A phenylalanine set between an alanine and an aspartate is the most distinctive residue of the site studied here, a stretch of strand and neighbouring loops on an ArsC family protein. The binder was a 126-residue nanobody, numbered sequentially along its chain rather than by an antibody convention. All structures and binding effects were computed, and experiments might show something different.

Target sequence: MRFFGLKTCDTCKKALKALDGQSFDAFDVRADGVNPTDLAAAHGQLGAALMNTRSTTWRGLDEAARDRDPLELLAEHPTLIKRPLIERDGVWTVGWTADVQKTVLEG

Starting nanobody: QVQLVESGGGSVQAGGSLRLSCAASGNTSGIKTMGWFRQAPGKEREGVAALNIVFDVPYYADSVKGRFTVSLDNAKNTVYLQMNSLKPEDTALYYCAARVGSRISLGPTTDEYQYWGQGTQVTVSA

Predicted structure:
């Protein structure tokens, strides 16, 4: 299992606490990045849900930037990736809703 | 390349408290997790607590939850283990360890840690 987040993300902290007793790899989306193959796989499963349009990064983009290829935009602005981004056995999820918790914890 | 130096061990009566320190020096830039292990005579070395320093998330063995607290001083590259409500069964040689990989382990295993201190003795008498 791979976990992608940020130190300042409260949802990431909640998810990490709930994953107590498990062993997995954790990455900072800004410092470590998400490689292009993984980003494309995540976008293929999640589509628009992968993009955090409520972030200050998104609000700072002009309309031309927002219309670009989502994969290029996410690669240039890793803080647009919705967090936590979790991969388990080829299945990608974002956030920590009840449905996501069931998928990740029961997996 | 990484040196870990433990301090703060000693003898205390049951119910007492001790604070262990582990100072890291050398090429510390790759360290992602610092952990505390212990070994009692005739027993296997066991994980006690760990701190993922990327996300500032602590992990504890069930036997020490609520009694022990792990923390980090980033400026000094020093991790602490505050041990409260000590019991005779906490008597052991306590080791600090550091891991350079991205792995977060909730029961720290010795195989995943690359750097080890020499250990500091904690003795808890009835």
């Amino acid at each position: 299992m791979r976990f992608f987040g940020l130190k300042t993300c409260d949802t990431c902290k909640k998810a990490l606490k709930a994953l107590d007793g498990q062993s997995f790899d954790a990455f900072d989306v800004r410092a470590d990045g998400v490689n292009p193959t993984d980003l494309a796989a995540a976008h293929g499963q999640l589509g628009a849900a992968l993009m955090n349009t409520r972030s200050t990064t998104w609000r700072g983009l002009d309309e031309a930037a927002r219309d670009r290829d989502p994969l290029e935009l996410l690669a240039e602005h890793p803080t647009l990736i919705k967090r936590p981004l979790i991969e388990r056995d080829g299945v990608w999820t974002v956030g920590w809703t009840a449905d996501v918790q069931k998928t990740v914890l029961e997996g | 390349q990484v040196q870990l130096v433990e301090s703060g061990g000693g003898s205390v009566q049951a119910g007492g408290s001790l604070r262990l320190s582990c100072a890291a020096s050398g090429n510390t830039s790759g360290i992602k997790t610092m952990g505390w292990f212990r070994q009692a005579p005739g027993k296997e070395r066991e994980g006690v607590a760990a701190l993922n320093i990327v996300f500032d998330v602590p992990y504890y063995a069930d036997s020490v939850k609520g009694r022990f607290t792990v923390s980090l001083d980033n400026a000094k590259n020093t991790v602490y283990l505050q041990m409260n409500s000590l019991k005779p069964e906490d008597t052991a040689l306590y080791y600090c360890a550091a891991r350079v990989g991205s792995r977060i382990s909730l029961g720290p295993t010795t195989d995943e840690y690359q750097y080890w201190g020499q250990g500091t003795q904690v003795t808890v008498s009835a």

In the starting model, the binder's CDR2 placed Phe55 against target Phe3, Gly5, Leu6, Lys7, Leu16, Ala26 and Phe27. CDR3 ran alongside the target strand from Phe24 to Ala26, pairing with its backbone. Each round altered the best design so far, called the template, and was judged against it.

## Round 1: I53V+F55H

The predicted effect of I53V+F55H was a decrease in binding. In CDR2, Ile53 had only grazed target Lys7, whereas Phe55 had covered a largely nonpolar patch. The variant could not be placed with confidence. A polar imidazole may suit that patch poorly, but the two changes were not separated.

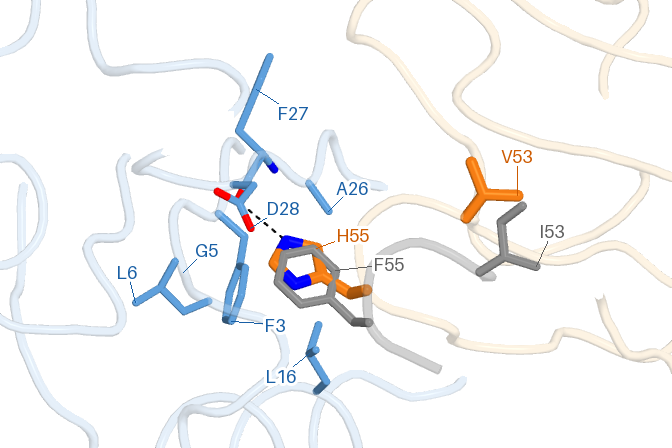
F55H and I53V near target Phe3, Leu16 and Phe27, with old side chains gray, new ones orange and target residues blue. Each close-up shows one of several predicted models, with close polar atoms joined by dashes; a bond that most other predictions lack is treated as absent in the text.

## Round 2: F55Y

F55Y weakened predicted binding. Tyrosine kept the ring that had lain against target Phe3, Leu16 and Phe27, yet no reliable pose emerged. Its added hydroxyl may have lacked either room or a hydrogen-bonding partner.

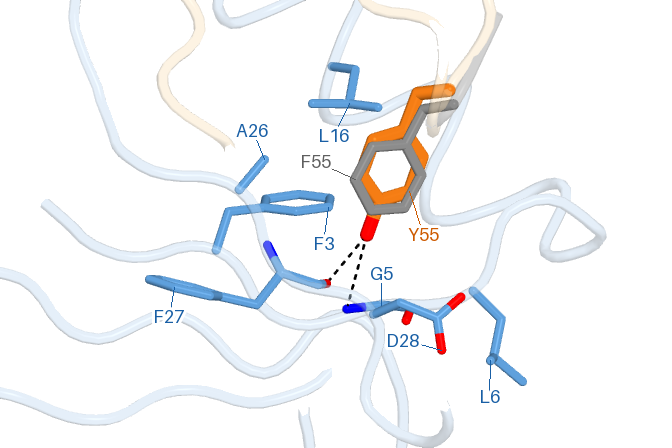
F55Y beside target Phe3, Leu16, Ala26 and Phe27.

## Round 3: S102M

The S102M change hurt modelled binding. Ser102, in CDR3, had hydrogen-bonded to target Asp25, paired with the backbone of Ala26 and rested on Phe27. The methionine variant had no well-defined placement, plausibly because a long side chain without a hydroxyl fitted badly so close to the strand.

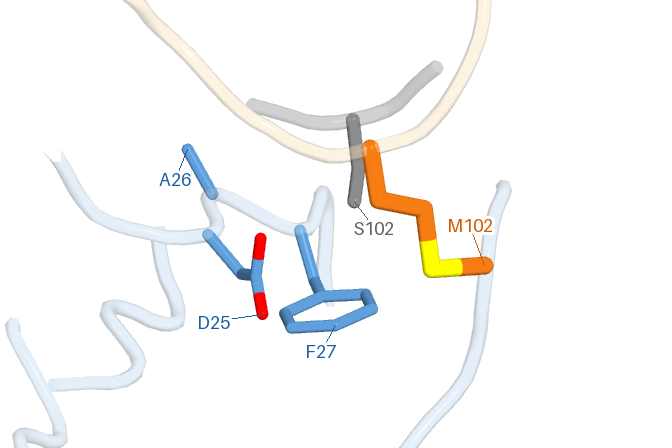
S102M with target Asp25, Ala26 and Phe27.

## Round 4: F55G

Predicted binding by the F55G variant trailed that of the template. Glycine removed the whole side chain that had spanned the target patch from Phe3 to Phe27, and the pose became uncertain. The patch probably needed a nonpolar group to cover it.

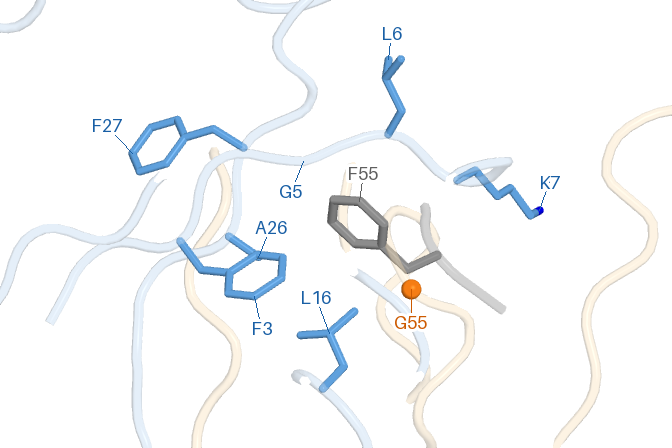
F55G at the target surface formed by Phe3, Gly5, Leu6 and Phe27.

## Round 5: S105I

The S105I variant, set against the template, was a weaker binder in the prediction. Ser105 of CDR3 had merely brushed target Gln22 and Ser23, and no dependable complex was obtained with isoleucine. A hydrophobic group may have been unwelcome beside this polar loop.

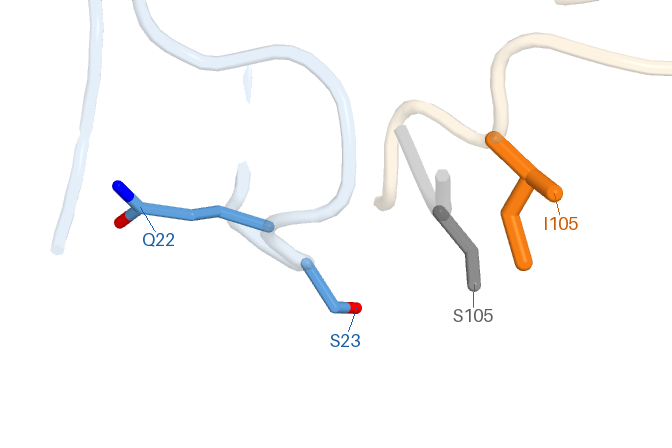
S105I next to target Gln22 and Ser23.

## Round 6: G101S

For G101S, the computed result was an increase in binding, and the variant became the template. Neither residue at this CDR3 position held a steady contact with the target, and binder Arg103 lost its backbone hydrogen bond to target Asp25. The contacts therefore did not explain the gain, although replacing glycine may have restrained the loop.

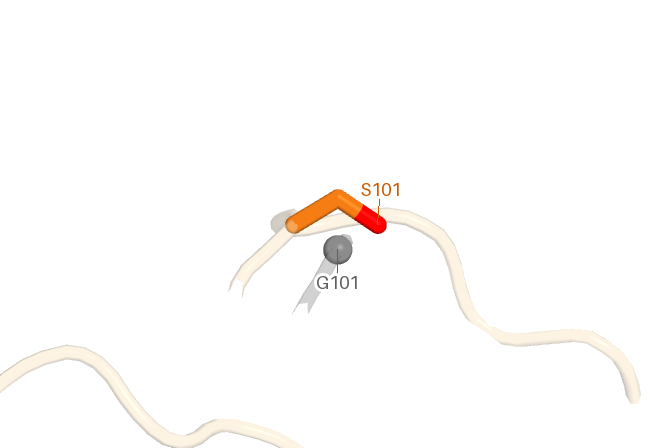
G101S, with no target residue near enough to be drawn.

## Round 7: F55I

F55I greatly weakened predicted binding. The phenylalanine had reached across target Phe3, Leu16 and Phe27, while the isoleucine variant found no convincing pose. Nonpolar character alone was evidently insufficient, perhaps because branching next to the backbone gave the wrong shape.

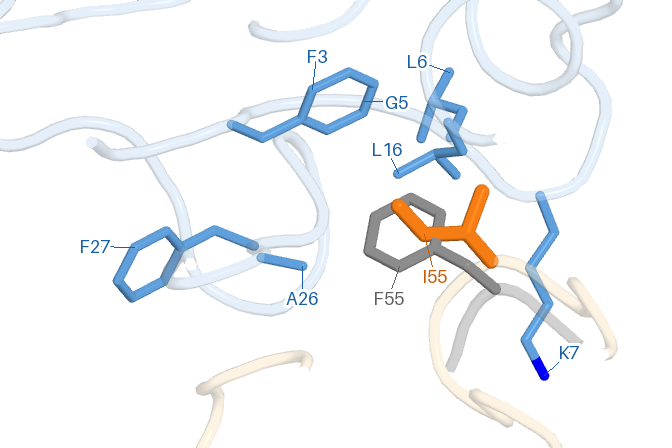
F55I facing target Phe3, Leu16, Ala26 and Phe27.

## Round 8: I53V+I104V

The I53V+I104V change hurt computed binding. Binder Ile53 had lain at the fringe of target Lys7, and Ile104 in CDR3 had paired with the backbone of target Phe24 while touching Phe24 and Ala26. With each shortened by a carbon, the complex was no longer modelled reliably, and neither change could be singled out.

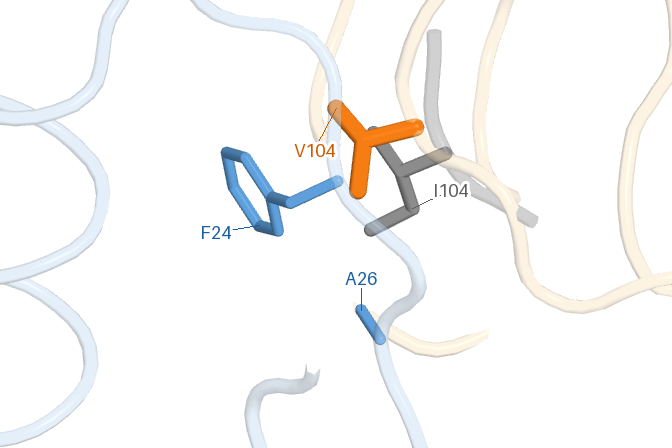
I104V beside target Phe24 and Ala26.

## Round 9: I104V+S105D

Predicted binding by the I104V+S105D variant far surpassed that of the template, and both changes were carried forward. Val104 kept the backbone pairing and packing with target Phe24 but no longer reached Ala26. Asp105, like the serine, only skimmed target Ser23, and binder Asp56 lost its contact with target Lys7.

These contacts did not account for so large a gain, though a carboxylate may suit a polar margin of the interface. Valine at 104 was at least tolerable here, which cast some suspicion on I53V in round 8.

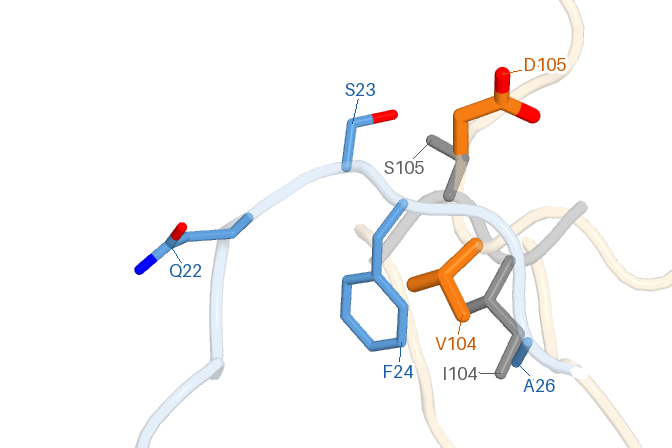
I104V and S105D along target Gln22, Ser23, Phe24 and Ala26.

## Round 10: V54Q+P58E

The V54Q+P58E variant, compared with the template, was a weaker predicted binder. In CDR2, Val54 had scarcely met target Lys7 and Asp28, whereas Gln54 lay against Asp28 and hydrogen-bonded to Asp32. Position 58 made no lasting contact before or after.

Elsewhere, binder Asp56 gained a salt bridge to target Lys13, and Ser102 traded its bond to the Ala26 backbone for contacts with Asp25 and Phe27. Binder Phe55 left target Lys7, and Arg103 stopped packing against Asp25. Losing the proline may have loosened CDR2, but that was not tested alone.

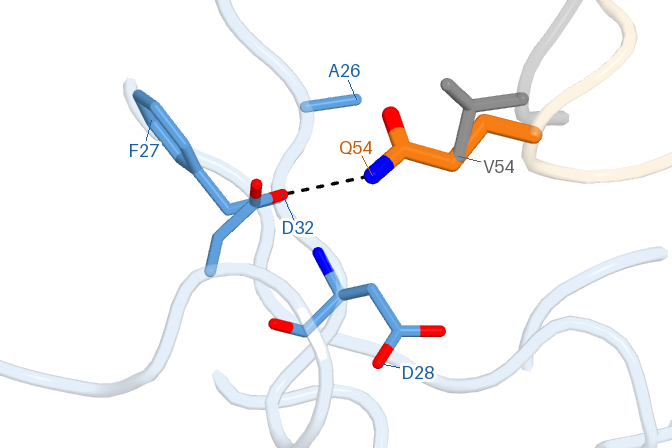
V54Q near target Phe27, Asp28 and Asp32.

## Round 11: F55L+S102T

The modelled outcome of F55L+S102T was an increase in binding, and the pair entered the template. Leu55 retained the contacts with target Phe3, Gly5, Leu6, Ala26, Phe27 and Asp28, giving up Lys7 and Leu16. Where Ser102 had bonded only to the target Ala26 backbone, Thr102 paired backbone to backbone with it, hydrogen-bonded to Asp25 and touched Phe27.

Binder Asn52 also gained a hydrogen bond to the Ala26 backbone, Ile53 a backbone bond to target Lys7, and Val54 a contact with Phe27, although Arg103 ceased packing on Asp25. Leucine, branched at the same carbon as phenylalanine but smaller, may have let CDR2 settle closer, while threonine preserved the hydroxyl. The credit could not be divided between them.

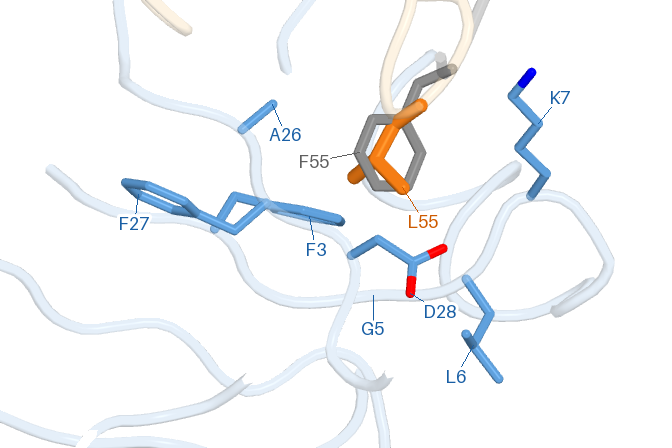
F55L among target Phe3, Gly5, Leu6, Ala26, Phe27 and Asp28.

## Round 12: Y59F+R103P

Y59F+R103P sharply weakened predicted binding, leaving no trustworthy pose. Tyr59 of CDR2 had rested on target Gly21. Arg103 had hydrogen-bonded to target Ser23, packed against Ser23 and Phe24, and held Asp25 through both a backbone bond and a salt bridge. Proline has neither the charge nor a backbone NH, making it the likelier cause, though the lost tyrosine hydroxyl could have contributed.

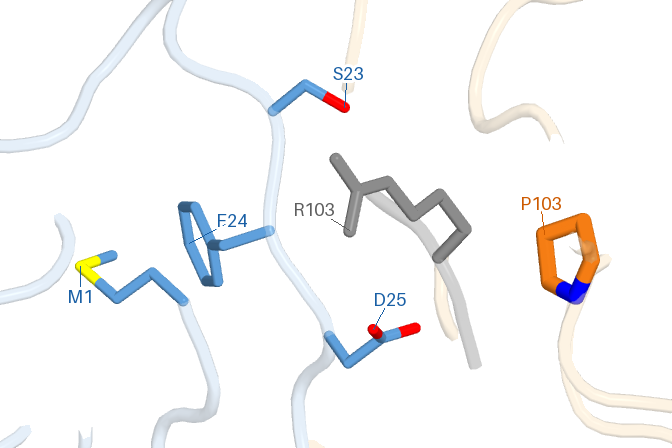
R103P, with the variant laid onto the earlier design's pose, beside target Ser23, Phe24 and Asp25.

## Round 13: G107P

The G107P change badly hurt modelled binding. Neither residue at this CDR3 position engaged the target, yet binder Asn52 lost its bond to target Ala26, Tyr59 left Gly21, and Leu55 exchanged Asp28 for Leu16. Proline's constrained backbone may have reshaped the loop and shifted the nanobody on the site.

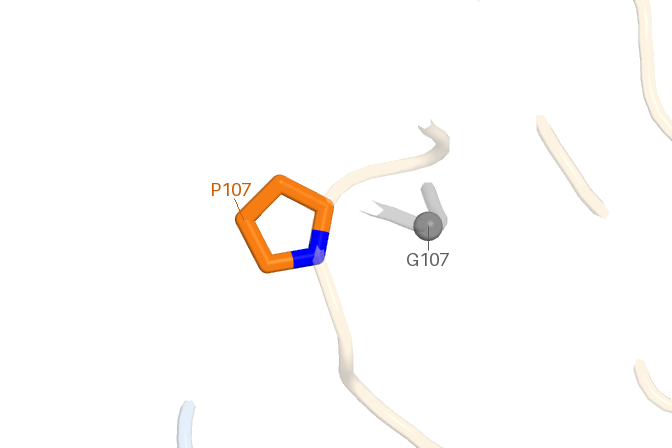
G107P, with the old binder laid onto the new pose and no target residue close enough to draw.

## Round 14: N52L

Computed binding by the N52L variant fell behind that of the template. Asn52, in CDR2, had hydrogen-bonded to the backbone of target Ala26, which leucine could only lean against. Binder Ile53 also lost its bond to target Lys7, and Val54 its contact with Phe27, suggesting that the amide had helped to position the loop.

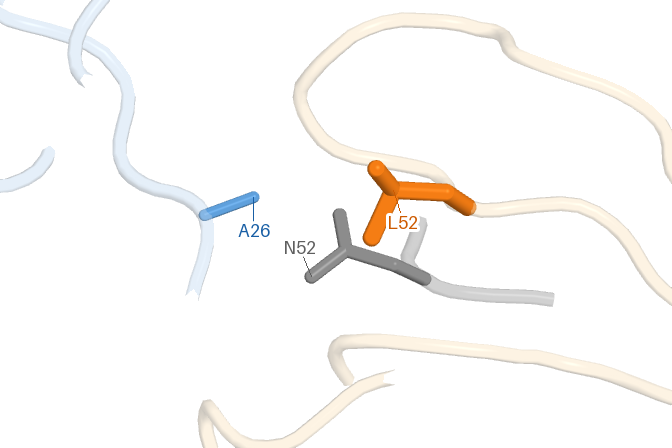
N52L against target Ala26.

## Round 15: V54Q

The V54Q variant, set against the template, was a stronger predicted binder and replaced it. Val54 had packed against target Phe27 and Asp28, whereas glutamine reached Asp32, touching it and forming a hydrogen bond. A long neutral donor appeared to suit this acidic loop. The decline in round 10 may thus have come from P58E or from the different template.

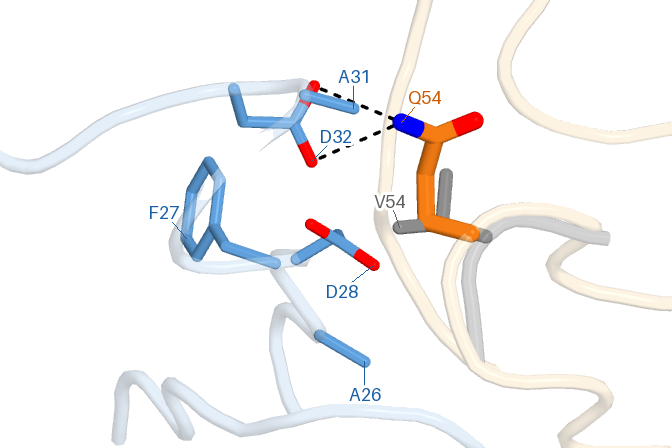
V54Q with target Phe27, Asp28, Ala31 and Asp32.

## Round 16: R103T+D105H

The predicted effect of R103T+D105H was a large decrease in binding. Thr103 hydrogen-bonded to target Asp25 but lost the arginine's salt bridge and its contacts with Ser23 and Phe24. His105 bonded to and packed against target Ser23, which the aspartate had only grazed.

Binder Thr102 lost its bond to Asp25, while Gln54 and Asp56 stopped packing on target Asp32 and Lys7, respectively. The new histidine contacts did not rescue the variant, and removing either charge could have been costly.

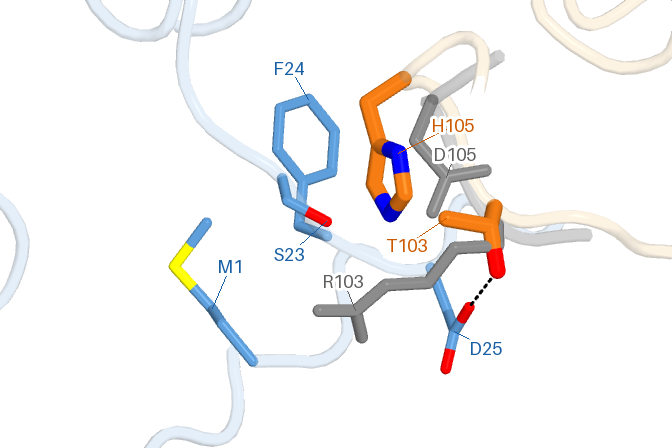
R103T and D105H alongside target Ser23, Phe24 and Asp25.

## Round 17: D105T

D105T greatly weakened predicted binding. Threonine, like aspartate, made only glancing contact with target Ser23, while binder Leu106 gained contacts with target Gly21 and Gln22. Direct contacts did not explain the loss, but this single change showed that Asp105 mattered, possibly through its charge or its influence on the shape of CDR3.

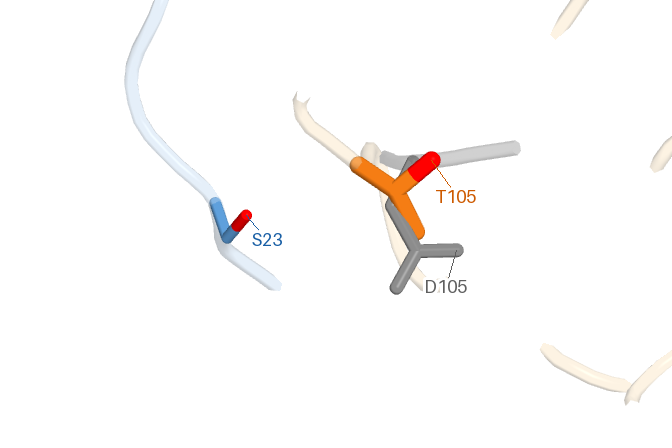
D105T next to target Ser23.

## Round 18: Q54R+D105L

The Q54R+D105L change severely hurt computed binding. Arg54 replaced the glutamine's hydrogen bond to target Asp32 with a salt bridge, and Leu105 remained at the fringe of Ser23. Binder Leu106 gained a contact with target Gln22, but Asn52 lost its bond to Ala26, and Arg103 lost its bond to Ser23 and its packing on Phe24. Given round 17, removal of Asp105 may have sufficed, so the effect of Arg54 remained unresolved.

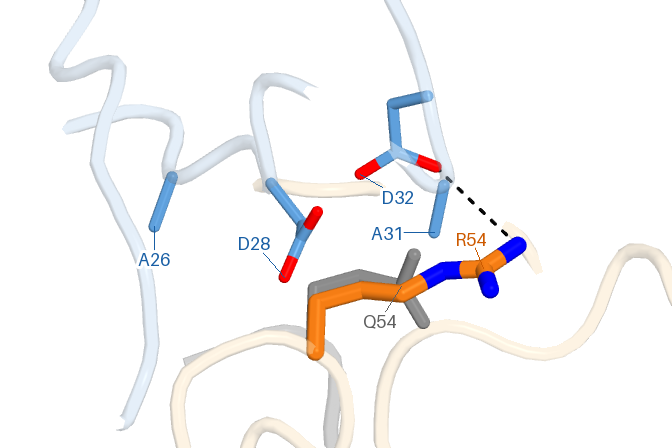
Q54R near target Asp28, Ala31 and Asp32.

## What the predictions favor

The best design overall came from round 15 and carried V54Q+F55L+G101S+S102T+I104V+S105D. It was predicted to bind far better than the starting nanobody, with a confidently modelled interface.

Final nanobody: QVQLVESGGGSVQAGGSLRLSCAASGNTSGIKTMGWFRQAPGKEREGVAALNIQLDVPYYADSVKGRFTVSLDNAKNTVYLQMNSLKPEDTALYYCAARVSTRVDLGPTTDEYQYWGQGTQVTVSA

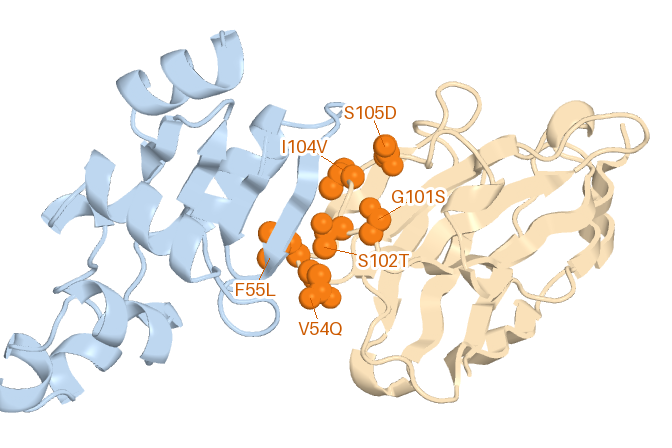
The final complex, with the target pale blue, the binder pale orange and side chains that differ from the start shown as orange spheres.

In CDR2, the predictions favored a nonpolar side chain of the right shape at position 55, covering the target patch around Phe3, Leu16 and Phe27. Leucine served in the best design and phenylalanine before it, whereas tyrosine, glycine, isoleucine and, in a paired change, histidine fared worse. Amides were favored on either side of binder Ile53, with Asn52 bonding to the target Ala26 backbone and Gln54 reaching Asp32. At the periphery, binder Lys32 and Lys65 formed salt bridges with target Asp32 and Asp20, respectively, although neither was varied.

In CDR3, the models favored backbone pairing with the target strand from Phe24 to Ala26. This came with a small hydroxyl side chain at 102 and arginine at 103, both engaging target Asp25, and a modest hydrophobic residue at 104 against Phe24. Ser101 and Asp105 were preferred despite making little or no contact. The changes to avoid were a long nonpolar residue at 102, leucine at 52, loss of Asp105, and proline at 107 or, probably, 103. Added contacts or salt bridges were not by themselves a sign of better predicted binding.